Q: The target is Endoribonuclease L-PSP from leotiomyceta.

Target sequence: MAPIFTSYPGVGETNQKKFWYSQAVRIGDRIECAGQGGWNPETGEFYKEINAQIDQAFDNCELNLRHAGGQGWSQVVRVNSYHVPINNEALDAMVRNFKKWMPNRQPIWTCVGVPRLGEDDMRVEIEVVAVDEDGKPIATQK

Starting minibinder: SLLYVAMDGLMEILQQTDDPEDIEFFTRKLKKTFAKVEADPDADQEKVAKYKKRIEAVLAEVEAAQQ

Folding the sequences together gives this model.
């Protein structure tokens, strides 16, 4: 299967040109996403309040997965999250969003704190992998 | 709307693949997604018309590349 790369409009296309990378790649039914910060996807600006920034990062993952031809969070099997700083407020926001976006599945998750992310105002980055079978949640395949 | 973002991505995918199974699969998804937008009475009709033209152009390009 030849890989198919996509970059969503706005920040996705800007970063593709500026930093020479894509937002998502498809290999058959598998979608792997570049890490999504909590940037506004049109302007690149960040909320300062951590819950709002994490909420936006989840929205950006949904946008990126949909732009890659998938069905969004309902198809996610793996999550890697990176936090500046890692603390209970950040983890509570992650779990709240997992329950909101994935009420019927519990993907695998690695969660770590790091000294800095790719931009000064980034406090979270979320990297996901999804398996896209048209219209089917991952759980129903097993 | 995420429907327009999804259609943008599906068109981008269709312009990258020559696999007949991918082309069938993503063309079907694109048409299904556009039908949802077309059926929405609150949709911006000028934007809908622009997407229809873009979709038709992409699908014609994909068909031509298979010949």
């Amino acid at each position: 299967m030849a890989p198919i790369f996509t970059s969503y409009p706005g920040v996705g296309e800007t970063n593709q040109k500026k930093f020479w990378y894509s937002q998502a790649v498809r290999i058959g039914d598998r979608i792997e996403c570049a890490g999504q910060g909590g940037w506004n996807p049109e302007t690149g600006e960040f909320y300062k309040e951590i819950n709002a920034q994490i909420d936006q990062a989840f929205d950006n993952c949904e946008l990126n997965l949909r732009h890659a031809g998938g069905q969004g969070w309902s198809q996610v099997v793996r999550v890697n999250s990176y936090h500046v700083p890692i603390n209970n407020e950040a983890l509570d926001a992650m779990v709240r969003n997992f329950k909101k976006w994935m009420p019927n599945r519990q993907p695998i998750w690695t969660c770590v704190g790091v000294p800095r992310l790719g931009e000064d105002d980034m406090r979270v980055e979320i990297e996901v992998v999804a398996v896209d079978e048209d219209g089917k949640p991952i759980a129903t395949q097993k | 709307s995420l429907l327009y973002v999804a259609m943008d991505g599906l068109m981008e995918i269709l312009q990258q693949t020559d696999d007949p199974e991918d082309i069938e699969f993503f063309t079907r998804k694109l048409k299904k997604t556009f039908a949802k937008v077309e059926a929405d009475p609150d949709a911006d009709q000028e934007k809908v018309a622009k997407y229809k033209k873009r979709i038709e152009a992409v699908l014609a390009e994909v068909e031509a590349a298979q010949q």

A: All structures and outcomes here are computed rather than measured, with binding predicted from a model's score for the interface.

Q: The first mutant changes the binder's isoleucine 13 to arginine. In helix 1, Ile13 rests against the target's Ile4, Thr6 and Ala68. What happens?

A: It ranks far worse than the starting design, and the model cannot place it reliably. A long, charged side chain probably suits this largely nonpolar patch poorly.

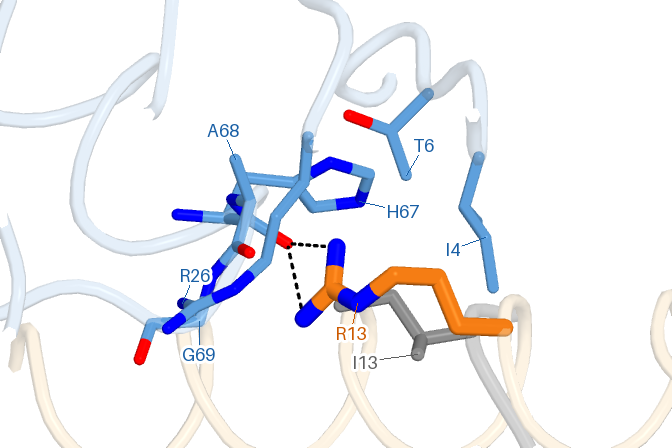
Isoleucine 13 to arginine near target Ile4, Thr6 and Ala68, with the old side chain gray, the new one orange and target residues blue. These views use one predicted model apiece and draw its polar contacts as dashes; some don't hold up in repeat predictions, and the text doesn't count them.

Q: What about leucine 2 to glutamine? Leu2, early in helix 1, leans on the target's Leu63.

A: Predicted affinity decreases sharply. Gln2 finds no lasting partner, and binder Lys29 ends up near the similarly charged target Arg26. A polar amide is likely a poor substitute where two leucines meet.

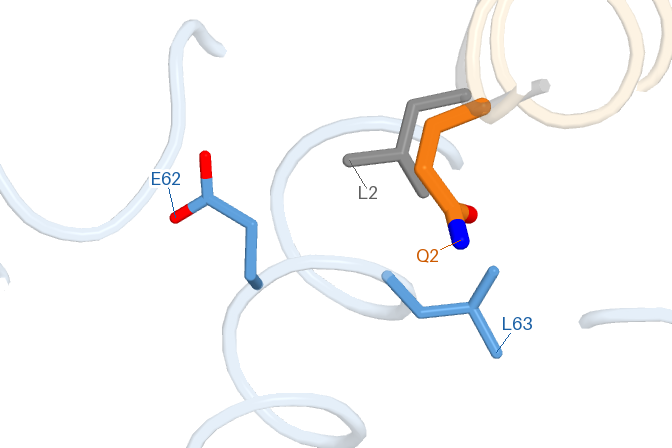
Leucine 2 to glutamine, with target Glu62 and Leu63.

Q: And leucine 2 to alanine, at that same contact with target Leu63?

A: This comes out behind the starting design too, though less severely. Ala2 touches target Arg66 instead, and binder Lys29 again approaches target Arg26. Alanine stays nonpolar but seems too short to reach the leucine.

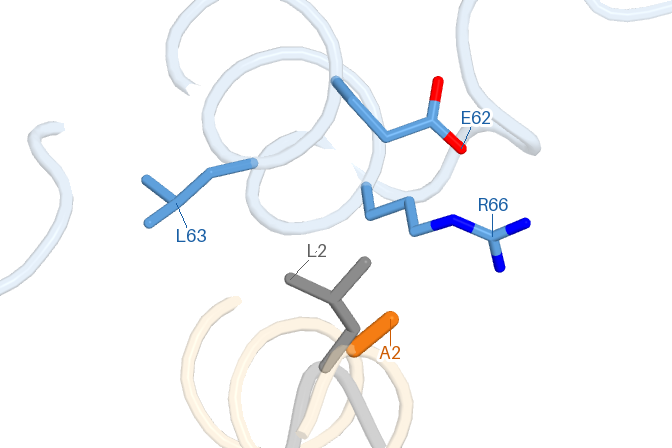
Leucine 2 to alanine, with target Glu62, Leu63 and Arg66.

Q: Next come glutamate 12 to leucine, phenylalanine 26 to leucine and lysine 29 to glutamate together. What do the original residues touch, and how does the mutant fare?

A: Glu12 lies against target Thr6. In helix 2, Phe26 meets target Arg26, while Lys29 hydrogen-bonds to the backbone of target Gly69 and forms a salt bridge with target Asp132. The mutant ranks far worse, with no trustworthy pose. Putting a negative charge near that aspartate could be costly, but the mutations cannot be separated here.

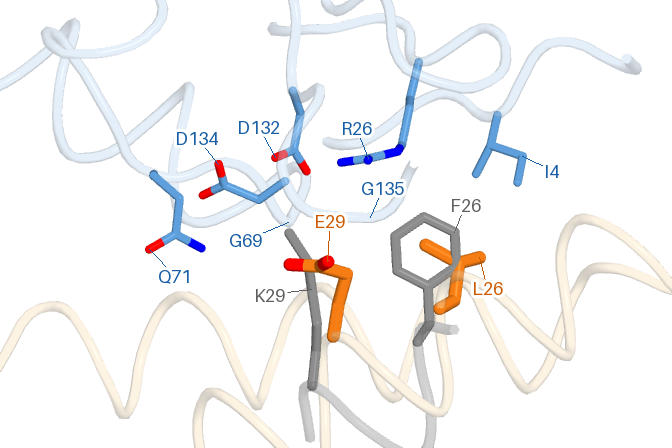
Lysine 29 to glutamate and phenylalanine 26 to leucine, with target Arg26, Gly69 and Asp132.

Q: Suppose those two helix 2 positions change differently, phenylalanine 26 to aspartate and lysine 29 to valine, along with glutamine 16 to valine.

A: Gln16, in helix 1, contacts target Ile4 and hydrogen-bonds to the backbone of target Phe5. The combination is predicted to impair binding severely, and its placement is uncertain. Valine side chains cannot make the hydrogen bonds of Gln16 or Lys29, and the aromatic ring is gone too, so any of these losses may matter.

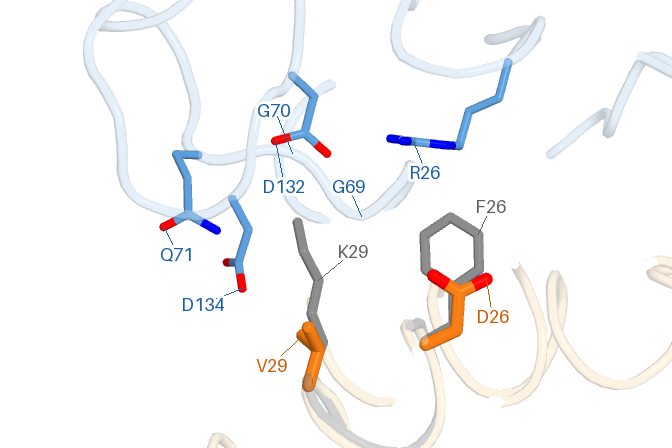
Lysine 29 to valine and phenylalanine 26 to aspartate, laid onto the earlier design's pose, with target Arg26, Gly69 and Asp132.

Q: How about glycine 9 to histidine, phenylalanine 25 to lysine and phenylalanine 26 to glutamate?

A: Gly9 only grazes target His67, while Phe25 and Phe26 sit against target Asp134 and Arg26, respectively. The mutant is far inferior by the score and has no dependable pose. Histidine might crowd helix 1 against the target, or the rings may be missed; no single cause is isolated.

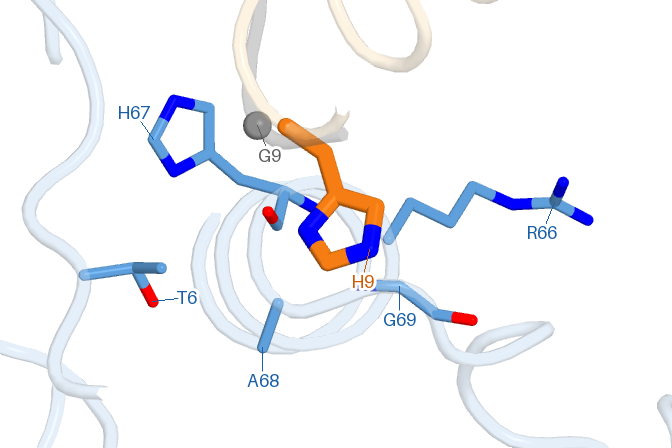
Glycine 9 to histidine, with target Thr6, Arg66, His67 and Ala68.

Q: What does glutamate 12 to leucine do alone, where the glutamate meets target Thr6?

A: It ranks worse than the starting design. Leu12 merely brushes target His67, and binder Ile13 also loses touch with Thr6. This spot appears to prefer a longer side chain with a polar tip.

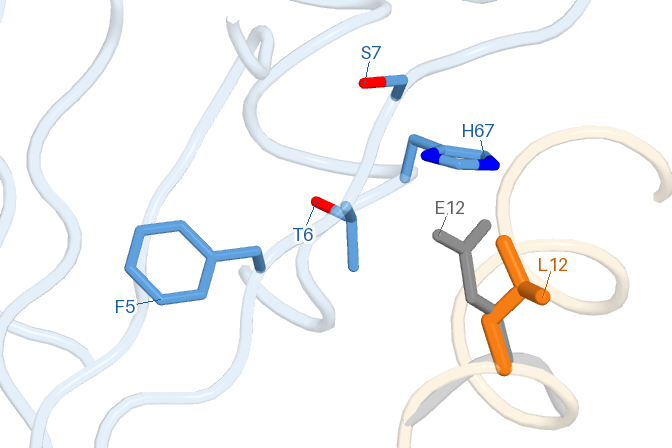
Glutamate 12 to leucine, with target Phe5, Thr6, Ser7 and His67.

Q: Back at the residue facing target Ile4, Thr6 and Ala68, what about isoleucine 13 to tyrosine?

A: Predicted affinity decreases greatly, and the model settles on no convincing arrangement. Tyrosine and arginine are both larger than isoleucine and polar at the end, suggesting a snug site suited to a compact hydrophobic group.

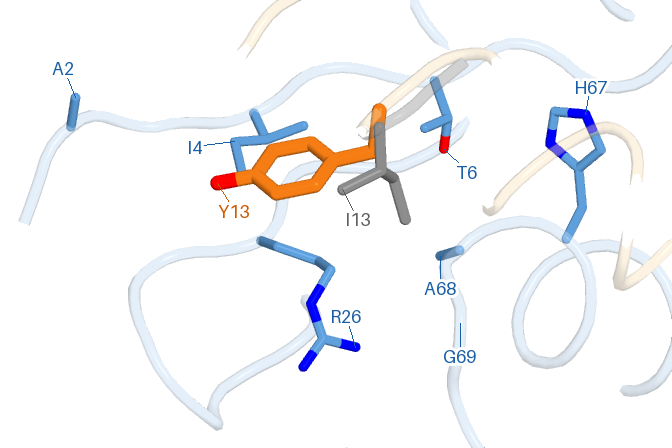
Isoleucine 13 to tyrosine, laid onto the earlier design's pose, with target Ile4, Thr6 and Ala68.

Q: Now leucine 10 to serine. Leu10, in helix 1, makes only glancing contact with target His67 and Gly69.

A: The mutant falls behind in the prediction. Ser10 still skims His67, but the salt bridge from binder Lys29 to target Asp132 disappears. Leucine may help hold the binder's helices in position, an indirect role that serine would fill poorly.

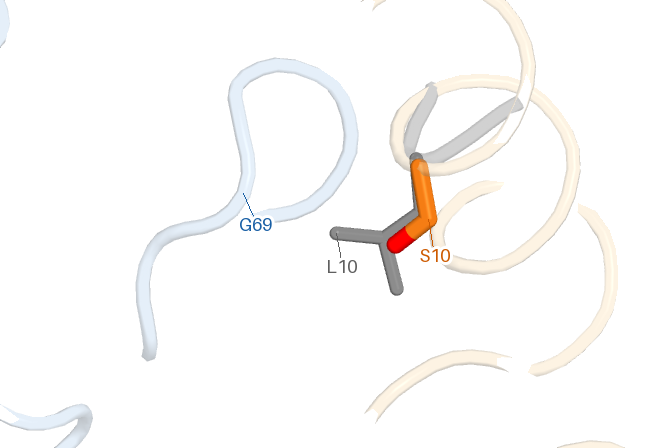
Leucine 10 to serine, with target Gly69.

Q: And aspartate 22 to glutamine, in helix 2, where the aspartate just reaches target Ile4?

A: This is predicted to improve binding and becomes the current lead. Gln22 and binder Asp19 both settle against target Met1, although binder Ile13 loses its Thr6 contact. A longer, uncharged side chain plausibly sits more comfortably beside the target's nonpolar Met1 and Ile4.

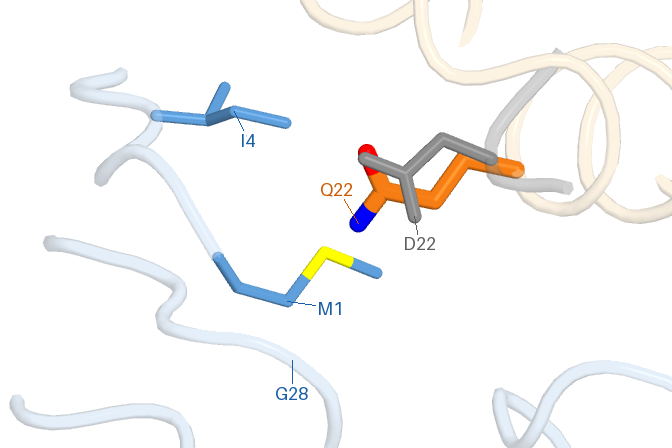
Aspartate 22 to glutamine, with target Met1, Ile4 and Gly28.

Q: With Gln22 carried forward, what follows from glutamine 16 to alanine? Gln16 touches target Ile4 and bonds to the Phe5 backbone.

A: It comes out far behind the current lead. Ala16 keeps only a faint contact with Ile4. Glutamine probably matters both for its reach and for an amide that can hydrogen-bond to the target strand.

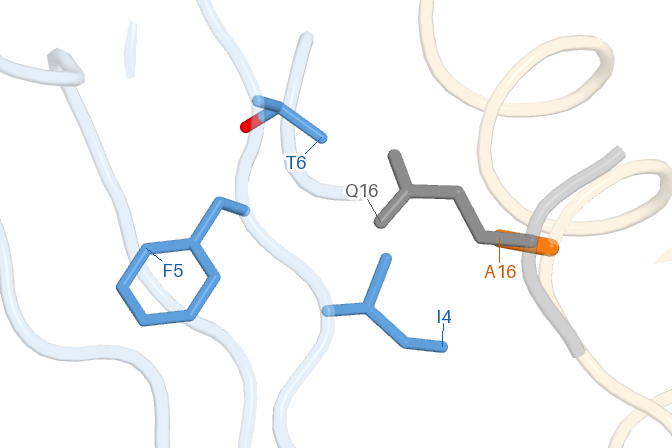
Glutamine 16 to alanine, with target Ile4, Phe5 and Thr6.

Q: Another mutant combines aspartate 8 to glutamate, glutamine 16 to glycine and glutamate 21 to aspartate.

A: Besides Gln16's strand contacts, little is directly involved: Asp8 in helix 1 lightly touches target Pro9 and His67, and Glu21 in helix 2 has no regular partner. The mutant ranks far worse and cannot be placed with confidence. Given the alanine result, losing Gln16 could be enough, though the other mutations may contribute.

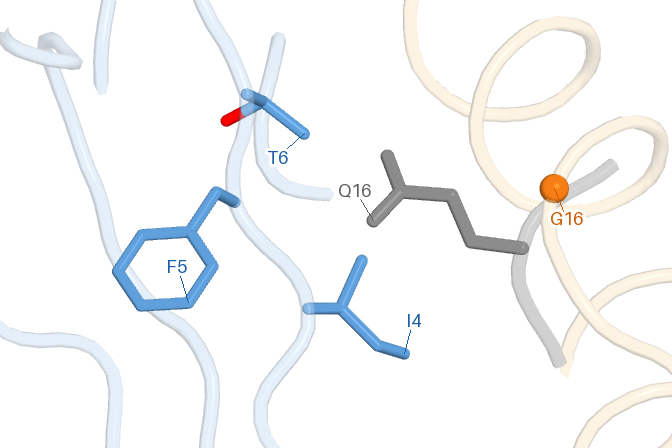
Glutamine 16 to glycine, with target Ile4, Phe5 and Thr6.

Q: What of glutamate 12 to leucine, glutamate 21 to tryptophan and phenylalanine 25 to glutamine?

A: In the current lead, Glu12 meets target Thr6, Glu21 is essentially free, and Phe25 covers target Asp134 and Gly135. Predicted affinity decreases steeply. Trp21 reaches Gly135, but Leu12 and Gln25 make only marginal contact with target His67 and Asp134, respectively. Leu12 is unfavorable alone, so it likely explains part of the drop.

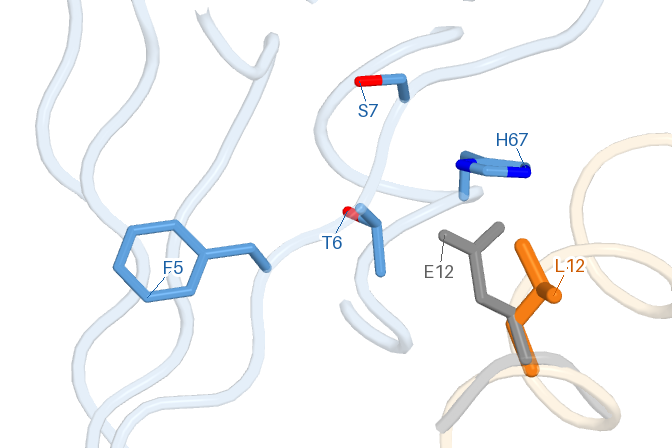
Glutamate 12 to leucine, with target Phe5, Thr6, Ser7 and His67.

Q: Next is alanine 6 to valine, in helix 1, where the alanine hardly reaches target Arg66.

A: The mutant is superior by the score and takes over as the current lead. Val6 fits against Arg66, binder Leu2 now does too, and binder Phe26 gains contact with target Gly69. Valine's extra methyl groups probably fill space along the arginine's hydrocarbon stem.

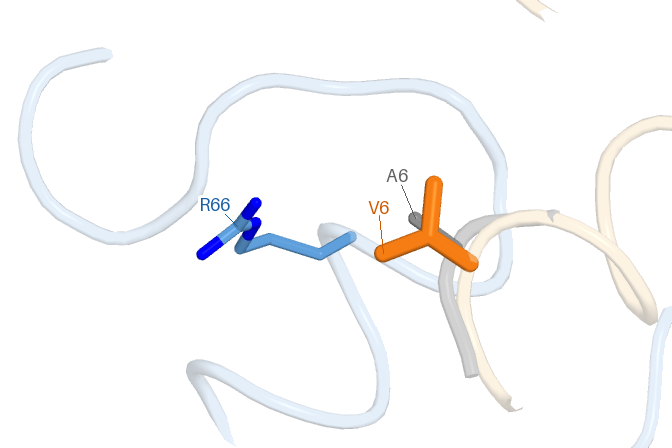
Alanine 6 to valine, with target Arg66.

Q: Keeping Val6, how does lysine 29 to arginine fare? Here Lys29 hydrogen-bonds to the backbones of target Gly69 and Gly70.

A: It is predicted to impair binding greatly. Arg29 keeps the Gly69 bond and forms a salt bridge with target Asp132, but loses Gly70 and lies near the positive target Arg26. Binder Leu2 also leaves target Arg66. Charge alone seems insufficient; lysine's smaller tip may fit this loop better.

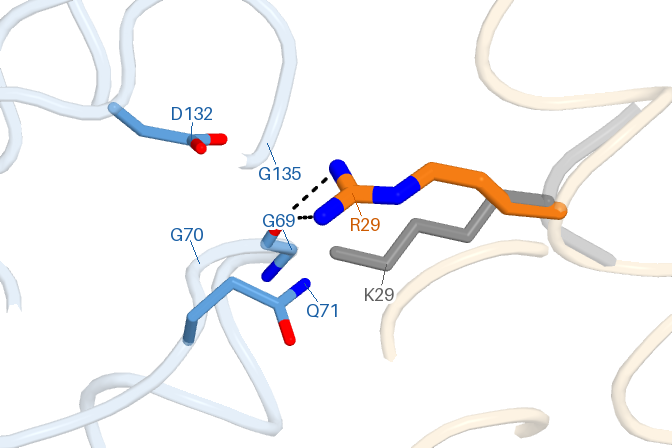
Lysine 29 to arginine, with target Gly69, Gly70 and Asp132.

Q: Consider leucine 2 to methionine, glutamate 12 to glutamine and glutamate 38 to glutamine.

A: Leu2 rests on target Arg66, Glu12 touches target Thr6 and hydrogen-bonds to the Ser7 backbone, and Glu38 in helix 2 has no consistent target contact. The mutant comes out ahead, so all three mutations enter the current lead.

Met2 spans target Leu63 and Arg66, Gln12 preserves the glutamate's contacts, and Gln38 stays unengaged. Binder Asp8 now meets target Pro9 and hydrogen-bonds to His67, despite approaching the negative target Glu13. Methionine's flexible reach or the reduced negative charge could help, but no mutation can take individual credit.

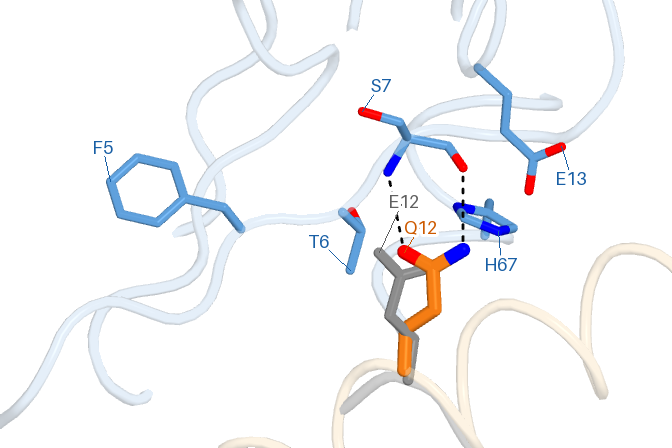
Glutamate 12 to glutamine, with target Thr6, Ser7, Glu13 and His67.

Q: What if that residue by target Pro9, His67 and Glu13 changes, aspartate 8 to threonine?

A: It ranks about the same, and the current lead stays. Thr8 retains the hydrogen bond to His67 while shedding both the Pro9 contact and the like-charge pairing. Those effects may cancel.

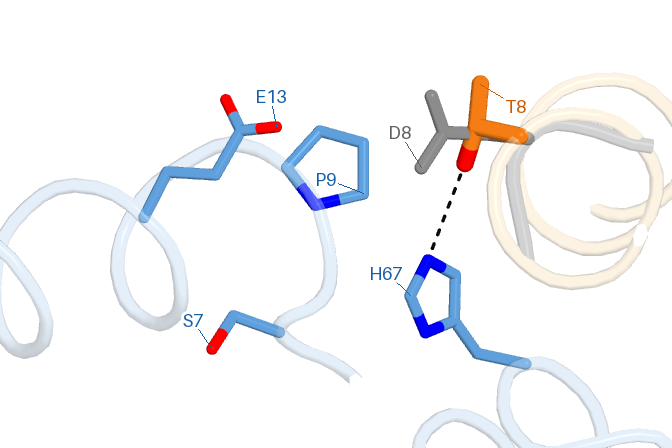
Aspartate 8 to threonine, with target Pro9, Glu13 and His67.

Q: And phenylalanine 25 to lysine alone, replacing the ring against target Asp134 and Gly135?

A: Predicted affinity is essentially unchanged, so Phe25 is kept. Lys25 loses those contacts and sits near the positive target Arg26, so the contacts do not explain the tie. The ring appears dispensable, at least in this design.

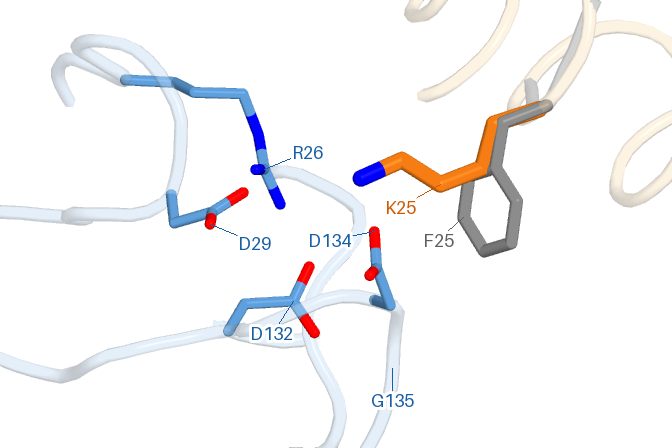
Phenylalanine 25 to lysine, with target Arg26, Asp134 and Gly135.

Q: How about methionine 2 to phenylalanine, aspartate 8 to serine and glutamine 12 to asparagine?

A: On the target, Met2 touches Leu63 and Arg66, Asp8 engages Pro9 and His67, and Gln12 meets Thr6 and the Ser7 backbone. The mutant ranks worse than the current lead. Phe2 adds target Glu62, Ser8 keeps the His67 bond, and binder Lys29 gains a bond to the target's Gly70 backbone. Asn12, however, loses both partners and only brushes His67. Its shorter reach is a plausible cause, though untested alone.

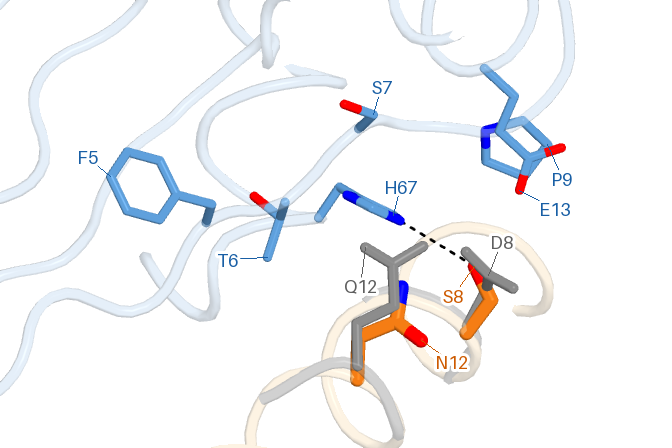
Aspartate 8 to serine and glutamine 12 to asparagine, with target Thr6, Ser7, Pro9 and His67.

Q: Which design is best overall?

A: The one carrying Met2, Val6, Gln12, Gln22 and Gln38. It ranks far better than the start, and its interface is predicted with confidence.

Final sequence: SMLYVVMDGLMQILQQTDDPEQIEFFTRKLKKTFAKVQADPDADQEKVAKYKKRIEAVLAEVEAAQQ

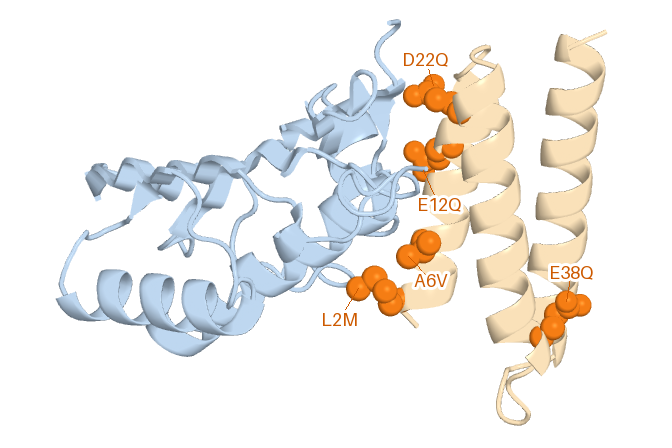
The final complex, with the target pale blue, the binder pale orange and side chains that differ from the start as orange spheres.

Q: What does this target want from a binder?

A: The predictions favor nonpolar side chains at binder positions 2, 5 and 6, against the target helix bearing Leu63, Arg66 and His67: methionine or leucine at 2, and valine at the others. Further along, they favor Ile13 against target Ile4 and Ala68, flanked by long polar residues, glutamine or glutamate at 12 and glutamine at 16, that hydrogen-bond to the target backbone. In helix 2, they favor glutamine over aspartate at 22, and Lys29 at the target's Gly69 loop.

Binder positions 8 and 25 allow some variation. Gly9, whose backbone bonds to target His67, and Phe26 are sensible to retain, though neither is tested alone. The predictions argue against bulky, polar-tipped residues at 13, glutamine or alanine at 2, serine at 10, leucine at 12, a shortened side chain at 16, and even the conservative swap to arginine at 29.